Target, a nuclear transport factor 2 family protein from Micrococcales: MTTTRTPEEVFAHHGQTLGGEDLEGIISDYADDAILIVQGKVYRGKDGARQVFIQLLSDVPQAQWELETVFADDVLYLGWKATGGGRKVENGVDTFIFADGMIRVQTVVYTVQPA

Starting nanobody, numbered sequentially along the chain: EVQLVESGGGLVQPGGSLRLSCAASGRTLSSFTMAWFRQAPGQEREFVAGIRWSDGSTLYADSVRGRFTNSRDNSKNTLYLQMNSLRAEDTAVYYCAATNFYSRDFSTFAAFMRYWGQGTLVTVSS

Structure prediction before any mutation:
Amino acid sequence: MTTTRTPEEVFAHHGQTLGGEDLEGIISDYADDAILIVQGKVYRGKDGARQVFIQLLSDVPQAQWELETVFADDVLYLGWKATGGGRKVENGVDTFIFADGMIRVQTVVYTVQPA
Amino acid sequence: EVQLVESGGGLVQPGGSLRLSCAASGRTLSSFTMAWFRQAPGQEREFVAGIRWSDGSTLYADSVRGRFTNSRDNSKNTLYLQMNSLRAEDTAVYYCAATNFYSRDFSTFAAFMRYWGQGTLVTVSS
Repeated sequence: MTTTRTPEEVFAHHGQTLGGEDLEGIISDYADDAILIVQGKVYRGKDGARQVFIQLLSDVPQAQWELETVFADDVLYLGWKATGGGRKVENGVDTFIFADGMIRVQTVVYTVQPA
Repeated sequence: EVQLVESGGGLVQPGGSLRLSCAASGRTLSSFTMAWFRQAPGQEREFVAGIRWSDGSTLYADSVRGRFTNSRDNSKNTLYLQMNSLRAEDTAVYYCAATNFYSRDFSTFAAFMRYWGQGTLVTVSS
């Protein structure tokens, strides 16, 4: 009997697909009614997630990532840094809310700098 | 892609030493973090030691701190694990792994490994 993925399992898959720059894999973790709020702008569903991650992968291509995670039930606080393509992020902060084995809500703030 | 090949495993007496090697090929390691994991029969795979390739920062599981040393040779694309003061509980298959992620929380770190070697057996037998 298979069970619904836990938040930790969803996030692990998200990290693997992000690290491999697998855009379709990244998007597969988002609910059809997901809400992403990135730098104060709202993106919805899988199409919204696609736009967000096209931009992020362009900002820091082939990145090395450093992560700090705090899970609480269905909520994840993520601090992150990235370096790629001659650029870096040192102040990335996300919050995730998971539901039904999917990412349902995500907020993201980050600033891109020269590396 | 990255290919990882471990070597250096074998039979050793308690208190002895062994040095494991993990040769990487396919891509340069400058953007990767590499790690050693081990798995004893009937147990879950556990983190042993990690190293961020770019700056040499290392992280160790509490059970091996002070006894094992992780190091790298950039010119050979090779990760080493020097294992001293070996104990019976160190008996396991040791795996080399690599990822473009780093975290001080090694449980999250393990989940993000993208490449794995086939393993090398270390047996510590009295």

All structures and binding effects described here are computed estimates that have not been tested experimentally.

Step 1. How does S54N/N100D, in the binder's CDR2 and CDR3, compare with the starting design, the initial reference?

Result: Predicted affinity is much lower, and the reference stays. Binder S54 only grazes target Q64, whereas N100 hydrogen-bonds to the backbone of target G19 and A63, rests against G19 and pairs its own backbone with W65. The variant has no reliable modelled placement. Aspartate lacks asparagine's side-chain hydrogen-bond donor and may be repelled by backbone carbonyls, though the two changes are not separated.

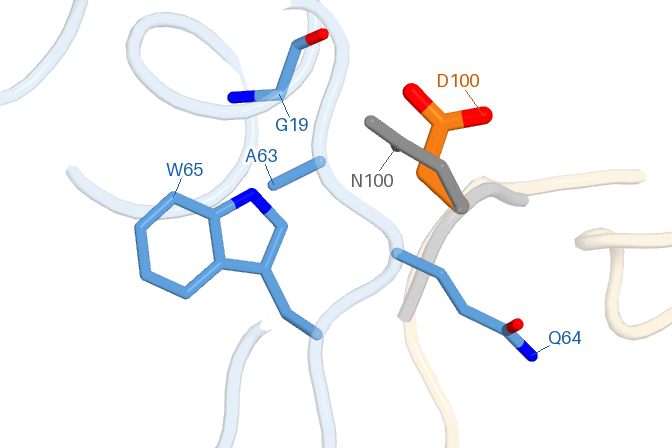
N100D beside target G19, A63, Q64 and W65, with the old side chain gray, the new one orange and target residues blue. These views use one predicted model apiece and draw its polar contacts as dashes; some don't hold up in repeat predictions, and the text doesn't count them.

Step 2. What follows from R52I in CDR2 together with Y102K in CDR3?

Result: The pair underperforms badly in silico and is dropped. In the reference, binder R52 forms a salt bridge with target E66, while Y102 lies against E66 and makes backbone hydrogen bonds with W65 and L67. No dependable complex emerges for the variant. Losing the arginine, the ring or both could be responsible, and the lysine's positive charge does not appear to compensate.

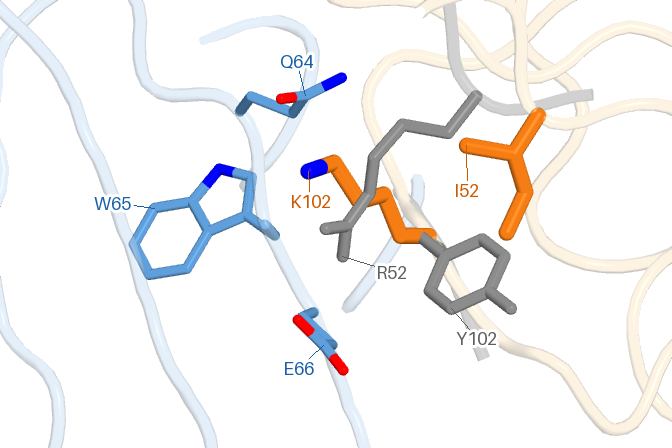
R52I/Y102K near target Q64, W65 and E66.

Step 3. How does F32L/Y102N, which replaces aromatic rings in CDR1 and CDR3, fare?

Result: The modelled interface deteriorates sharply, so the reference is unchanged. Binder F32 has only marginal contact with target Q64, and Y102 covers E66. With both replaced, the model finds no convincing binding position. Asparagine may be too small and polar to stand in for the ring, but F32 could also matter by supporting the binder's loops.

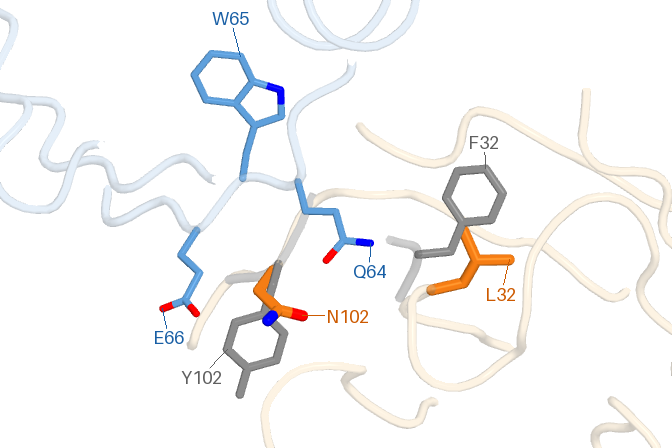
F32L/Y102N with target Q64, W65 and E66.

Step 4. What do the neighbouring CDR3 changes Y102F/S103T do?

Result: Predicted affinity is higher, and this design becomes the reference. Binder F102 preserves the backbone pairing with target W65 and L67 and the packing on E66, so the tyrosine hydroxyl seems dispensable. T103 retains serine's hydrogen bond to the L67 backbone and now also packs against that residue, plausibly through its extra methyl group. Elsewhere, binder R52 gains contact with target Q64 and binder D105 hydrogen-bonds to target T69, while binder R114 moves off target G19. The gain belongs to the pair, since neither change is tested alone.

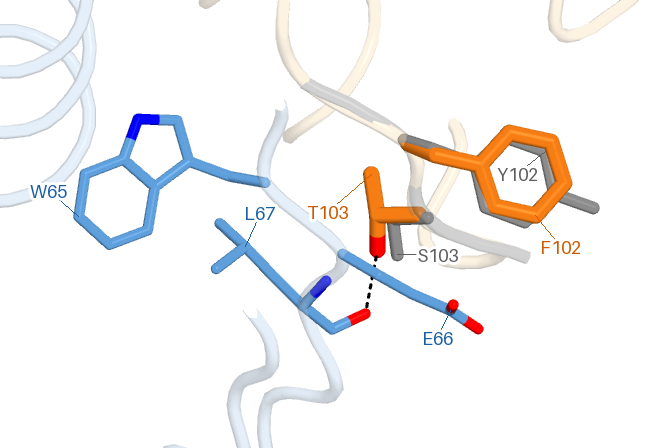
Y102F/S103T alongside target W65, E66 and L67.

Step 5. What is the effect of R114H, near the end of CDR3?

Result: It underperforms the reference in silico and is not kept. Binder R114 only brushes target Q16, G19 and G20, whereas H114 hydrogen-bonds to the Q16 backbone and packs against G19. These closer contacts do not explain the decline. Arginine's reach or positive charge may be useful beside this largely acidic target.

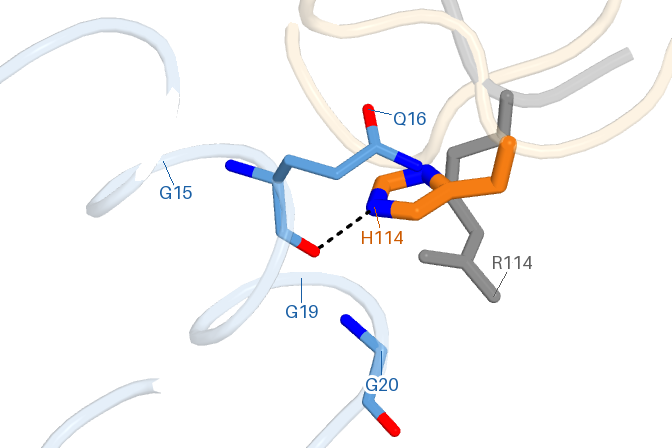
R114H next to target G15, Q16, G19 and G20.

Step 6. How does the design respond to R52M in CDR2 with F102Y in CDR3?

Result: Predicted affinity is far lower, and both changes are discarded. The reference's R52 contacts target Q64 and pairs its charge with E66, while its F102 lies along target W65 to L67. The variant cannot be placed with confidence. Tyrosine at binder position 102 works in the starting model, so suspicion falls on methionine, which is long like arginine but cannot form the salt bridge.

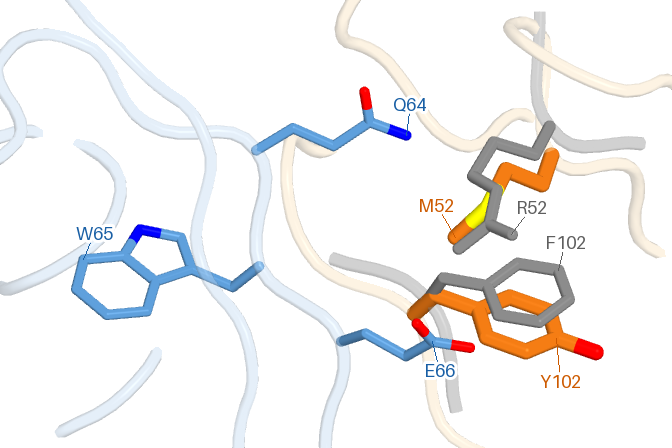
R52M/F102Y near target Q64, W65 and E66.

Step 7. What happens with F112L in CDR3?

Result: The modelled interface improves greatly, making this the new reference. Binder F112 lies against target F11, A12 and G15 on the helix and L67 on the strand. L112 keeps only the A12 and G15 contacts, and binder R114 settles back against target G19. A smaller, nonaromatic hydrophobe may fit this flat stretch of helix more comfortably and let the loop seat better, even though it touches less of the target.

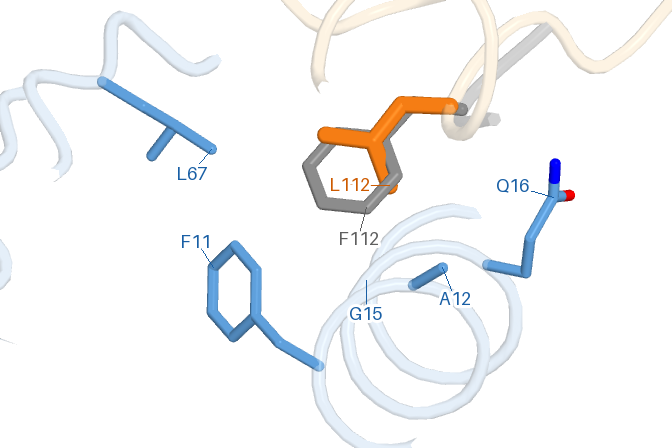
F112L among target F11, A12, G15, Q16 and L67.

Step 8. Where does M34V in CDR1, combined with T108I in CDR3, leave the design?

Result: Predicted affinity is about the same, so the reference stands. Neither methionine nor valine at binder position 34 makes persistent contact with the target. Binder T108 skims target F11, T69 and F71, and the more hydrophobic I108 packs against F11. However, binder L112 loses target A12 and binder R114 loses target G19, which may offset the new contact.

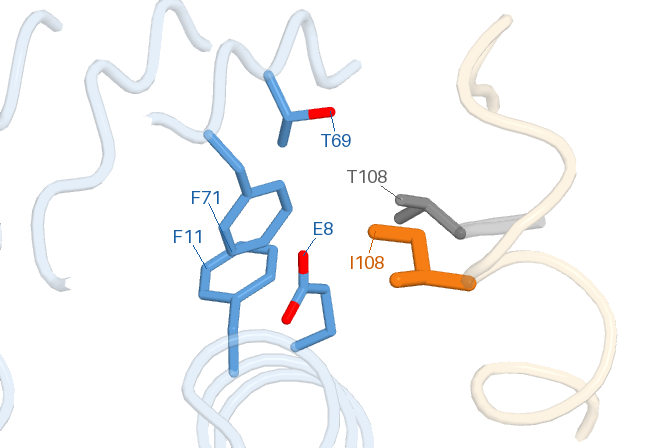
T108I facing target E8, F11, T69 and F71.

Step 9. What does S31T in CDR1 do?

Result: The modelled interface is essentially unchanged, and the change is not adopted. Both serine and threonine at this binder position hydrogen-bond to target Q64 through their backbone. That bond does not involve the binder's side chain, which probably explains why an extra methyl group matters little.

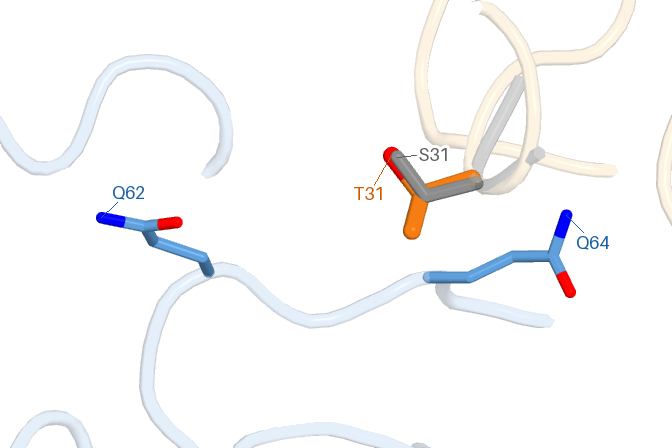
S31T beside target Q62 and Q64.

Step 10. How does R114G, which removes a CDR3 side chain, compare with the reference?

Result: It underperforms by a wide margin in silico and is rejected. Binder R114 now rests on target G19, whereas G114 manages only a faint contact with Q16. Glycine gives up both packing and charge, and may loosen the loop. Taken with the histidine result, this suggests a preference for a long, positive side chain here.

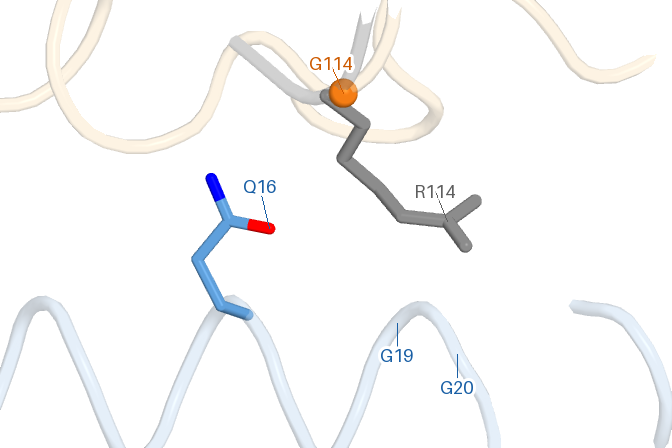
R114G near target Q16, G19 and G20.

Step 11. What comes of placing two tyrosines in CDR3 with N100Y/T103Y?

Result: Predicted affinity is much lower, and the reference is retained. Binder N100 reaches the backbone of target G19 and A63, and binder T103 that of target L67. The variant yields no trustworthy complex. Bulky rings probably cannot reproduce these short-range hydrogen bonds and may crowd the backbone pairing, although either change could be the main cause.

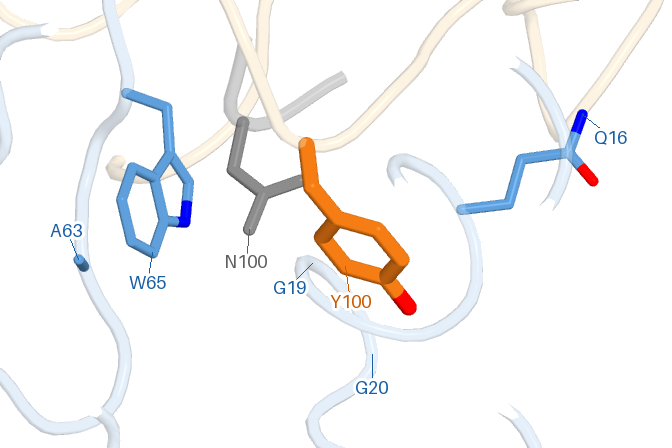
N100Y with target Q16, G19, G20, A63 and W65.

Step 12. What is the effect of an acidic residue in CDR3, through T108D?

Result: The modelled interface deteriorates, so threonine stays. Binder D108 gives up threonine's light contacts with target F11, T69 and F71 and only grazes A12. Binder D105 picks up target E68 and the T69 backbone, and binder F106 meets target F11. Meanwhile, binder R52 and S54 lose their contacts with target Q64, and binder A111 loses its backbone hydrogen bond to target Q16. A carboxylate seems poorly suited to this aromatic patch near target E8, and may shift the whole loop.

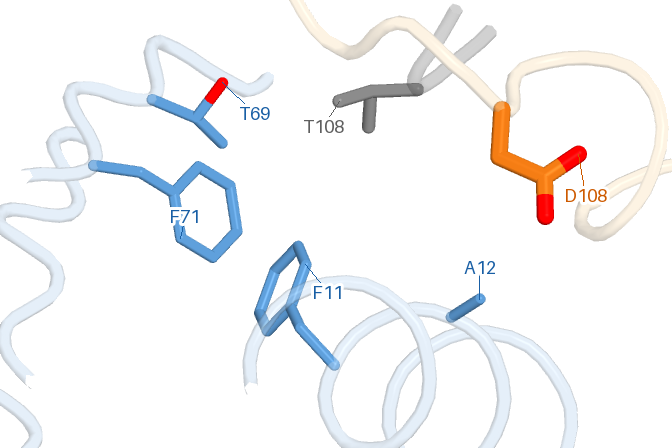
T108D near target F11, A12, T69 and F71.

Step 13. How does F101L in CDR3 fare?

Result: It performs on a par with the reference in silico and is not carried forward. Binder F101 spans helix and strand, touching target G15, G19, W65 and L67, and leucine keeps all but G19. Binder S54 also loses its hydrogen bond to target Q64, and binder F102 its packing on target E66. Hydrophobic bulk appears to matter more here than aromaticity.

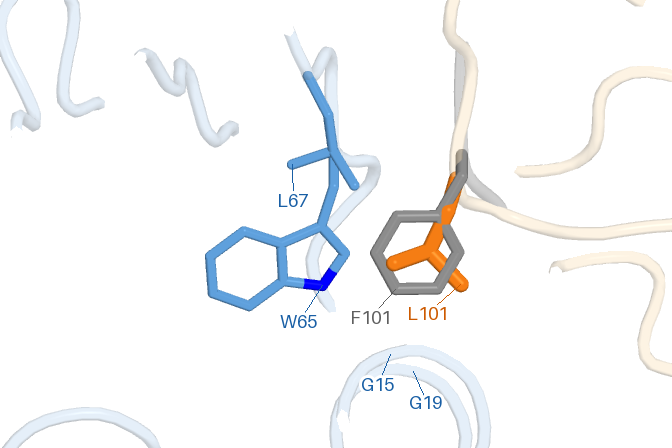
F101L amid target G15, G19, W65 and L67.

Step 14. What follows from enlarging two CDR3 residues with T108M/L112Y?

Result: Predicted affinity is far lower, leaving the reference in place. Binder M108 packs on target E8 and A12, away from the F11 and F71 that threonine skims. Binder Y112 trades leucine's contacts with target A12 and G15 for F11 and L67. Binder T103 no longer packs on target L67, and binder A111 loses its bond to target Q16. An unfavorable ring at binder position 112 would agree with step 7, but methionine may share the blame.

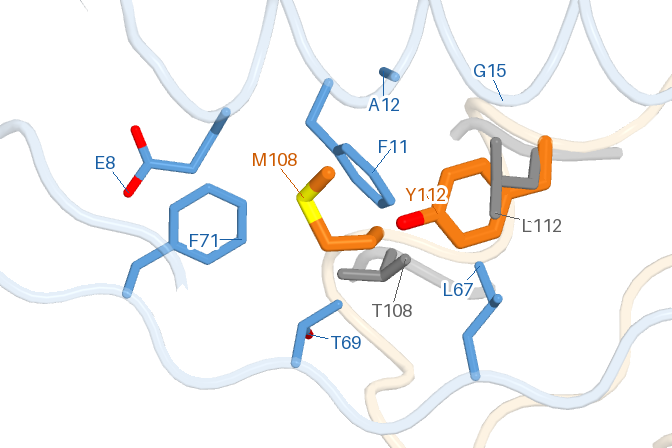
T108M/L112Y among target E8, F11, A12, G15, L67, T69 and F71.

Step 15. What does T108H do in CDR3?

Result: The variant underperforms in silico and is set aside. Binder H108 replaces threonine's glancing contacts with packing on target E8 and F71, but binder L112 loses its hold on target A12 and G15. The rigid, polar ring may gain its own contacts at the cost of lifting the loop from the helix.

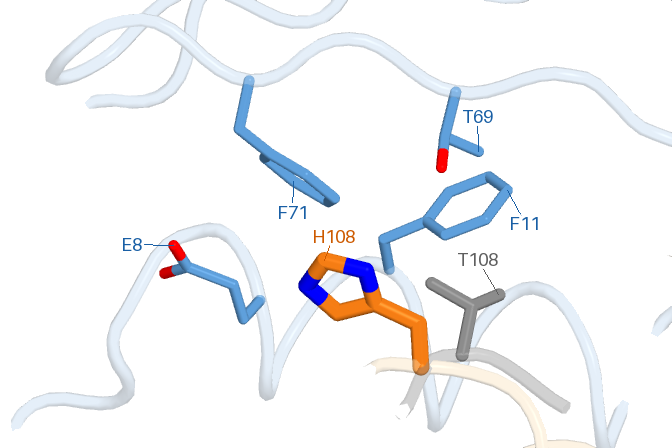
T108H beside target E8, F11, T69 and F71.

Step 16. How does T108I in CDR3 fare when paired with T33S in CDR1?

Result: It outperforms the reference in silico, and both changes are kept. Binder T33 lightly touches target Q64, while S33 has no lasting contact. Binder I108 packs on both target F11 and F71, a good chemical match for a branched hydrophobe. Binder L112 gains target Q16 and binder R114 hydrogen-bonds to that residue's backbone, although binder R52 stops packing on target Q64, and binder N100 and R114 on target G19. Because T108I with M34V makes no overall difference, isoleucine alone cannot be credited: T33S may help, or M34V may mask a benefit.

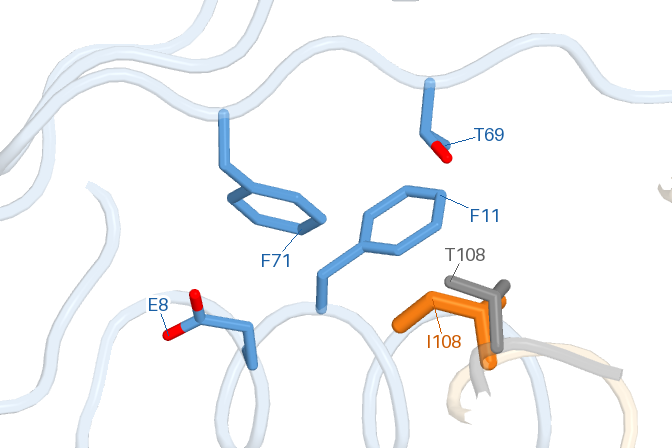
T108I with target E8, F11, T69 and F71.

The best design overall comes from step 16. It carries T33S/Y102F/S103T/T108I/F112L and has a confidently modelled interface, with predicted affinity much higher than at the start.

Its sequence: EVQLVESGGGLVQPGGSLRLSCAASGRTLSSFSMAWFRQAPGQEREFVAGIRWSDGSTLYADSVRGRFTNSRDNSKNTLYLQMNSLRAEDTAVYYCAATNFFTRDFSIFAALMRYWGQGTLVTVSS

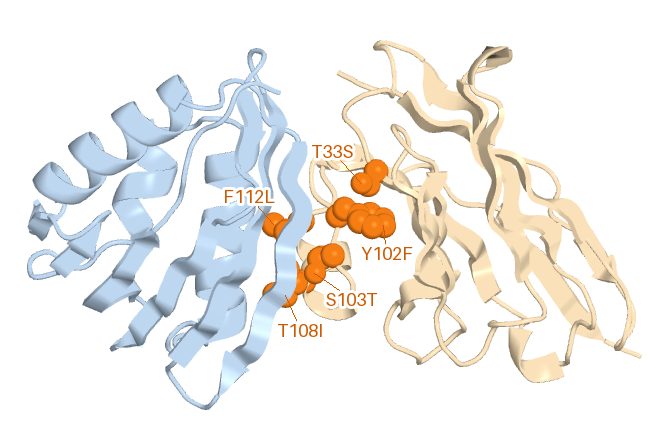
The whole final complex, with the target pale blue, the binder pale orange and side chains that differ from the start as orange spheres.

For this target, the predictions favor a CDR3 that pairs its backbone with the strand at target W65 and L67 while covering the adjacent helix. Along the strand, they favor binder N100 for hydrogen bonds to the target backbone, phenylalanine or leucine at 101, an aromatic ring at 102 and a small hydroxyl-bearing residue at 103. Binder R52 supplies the positive charge for target E66, and binder D105 bonds to target T69. Toward the helix, they favor leucine at binder position 112 against target A12 and G15, arginine at 114 near target Q16 and, alongside binder S33, isoleucine at 108 against target F11 and F71.

The predictions disfavor aspartate or histidine at binder position 108, histidine or glycine at 114, and aromatic rings at 112. On the less certain evidence of paired changes, they also discourage replacing binder R52 or N100, removing the ring at 102 and adding a bulky one at 103.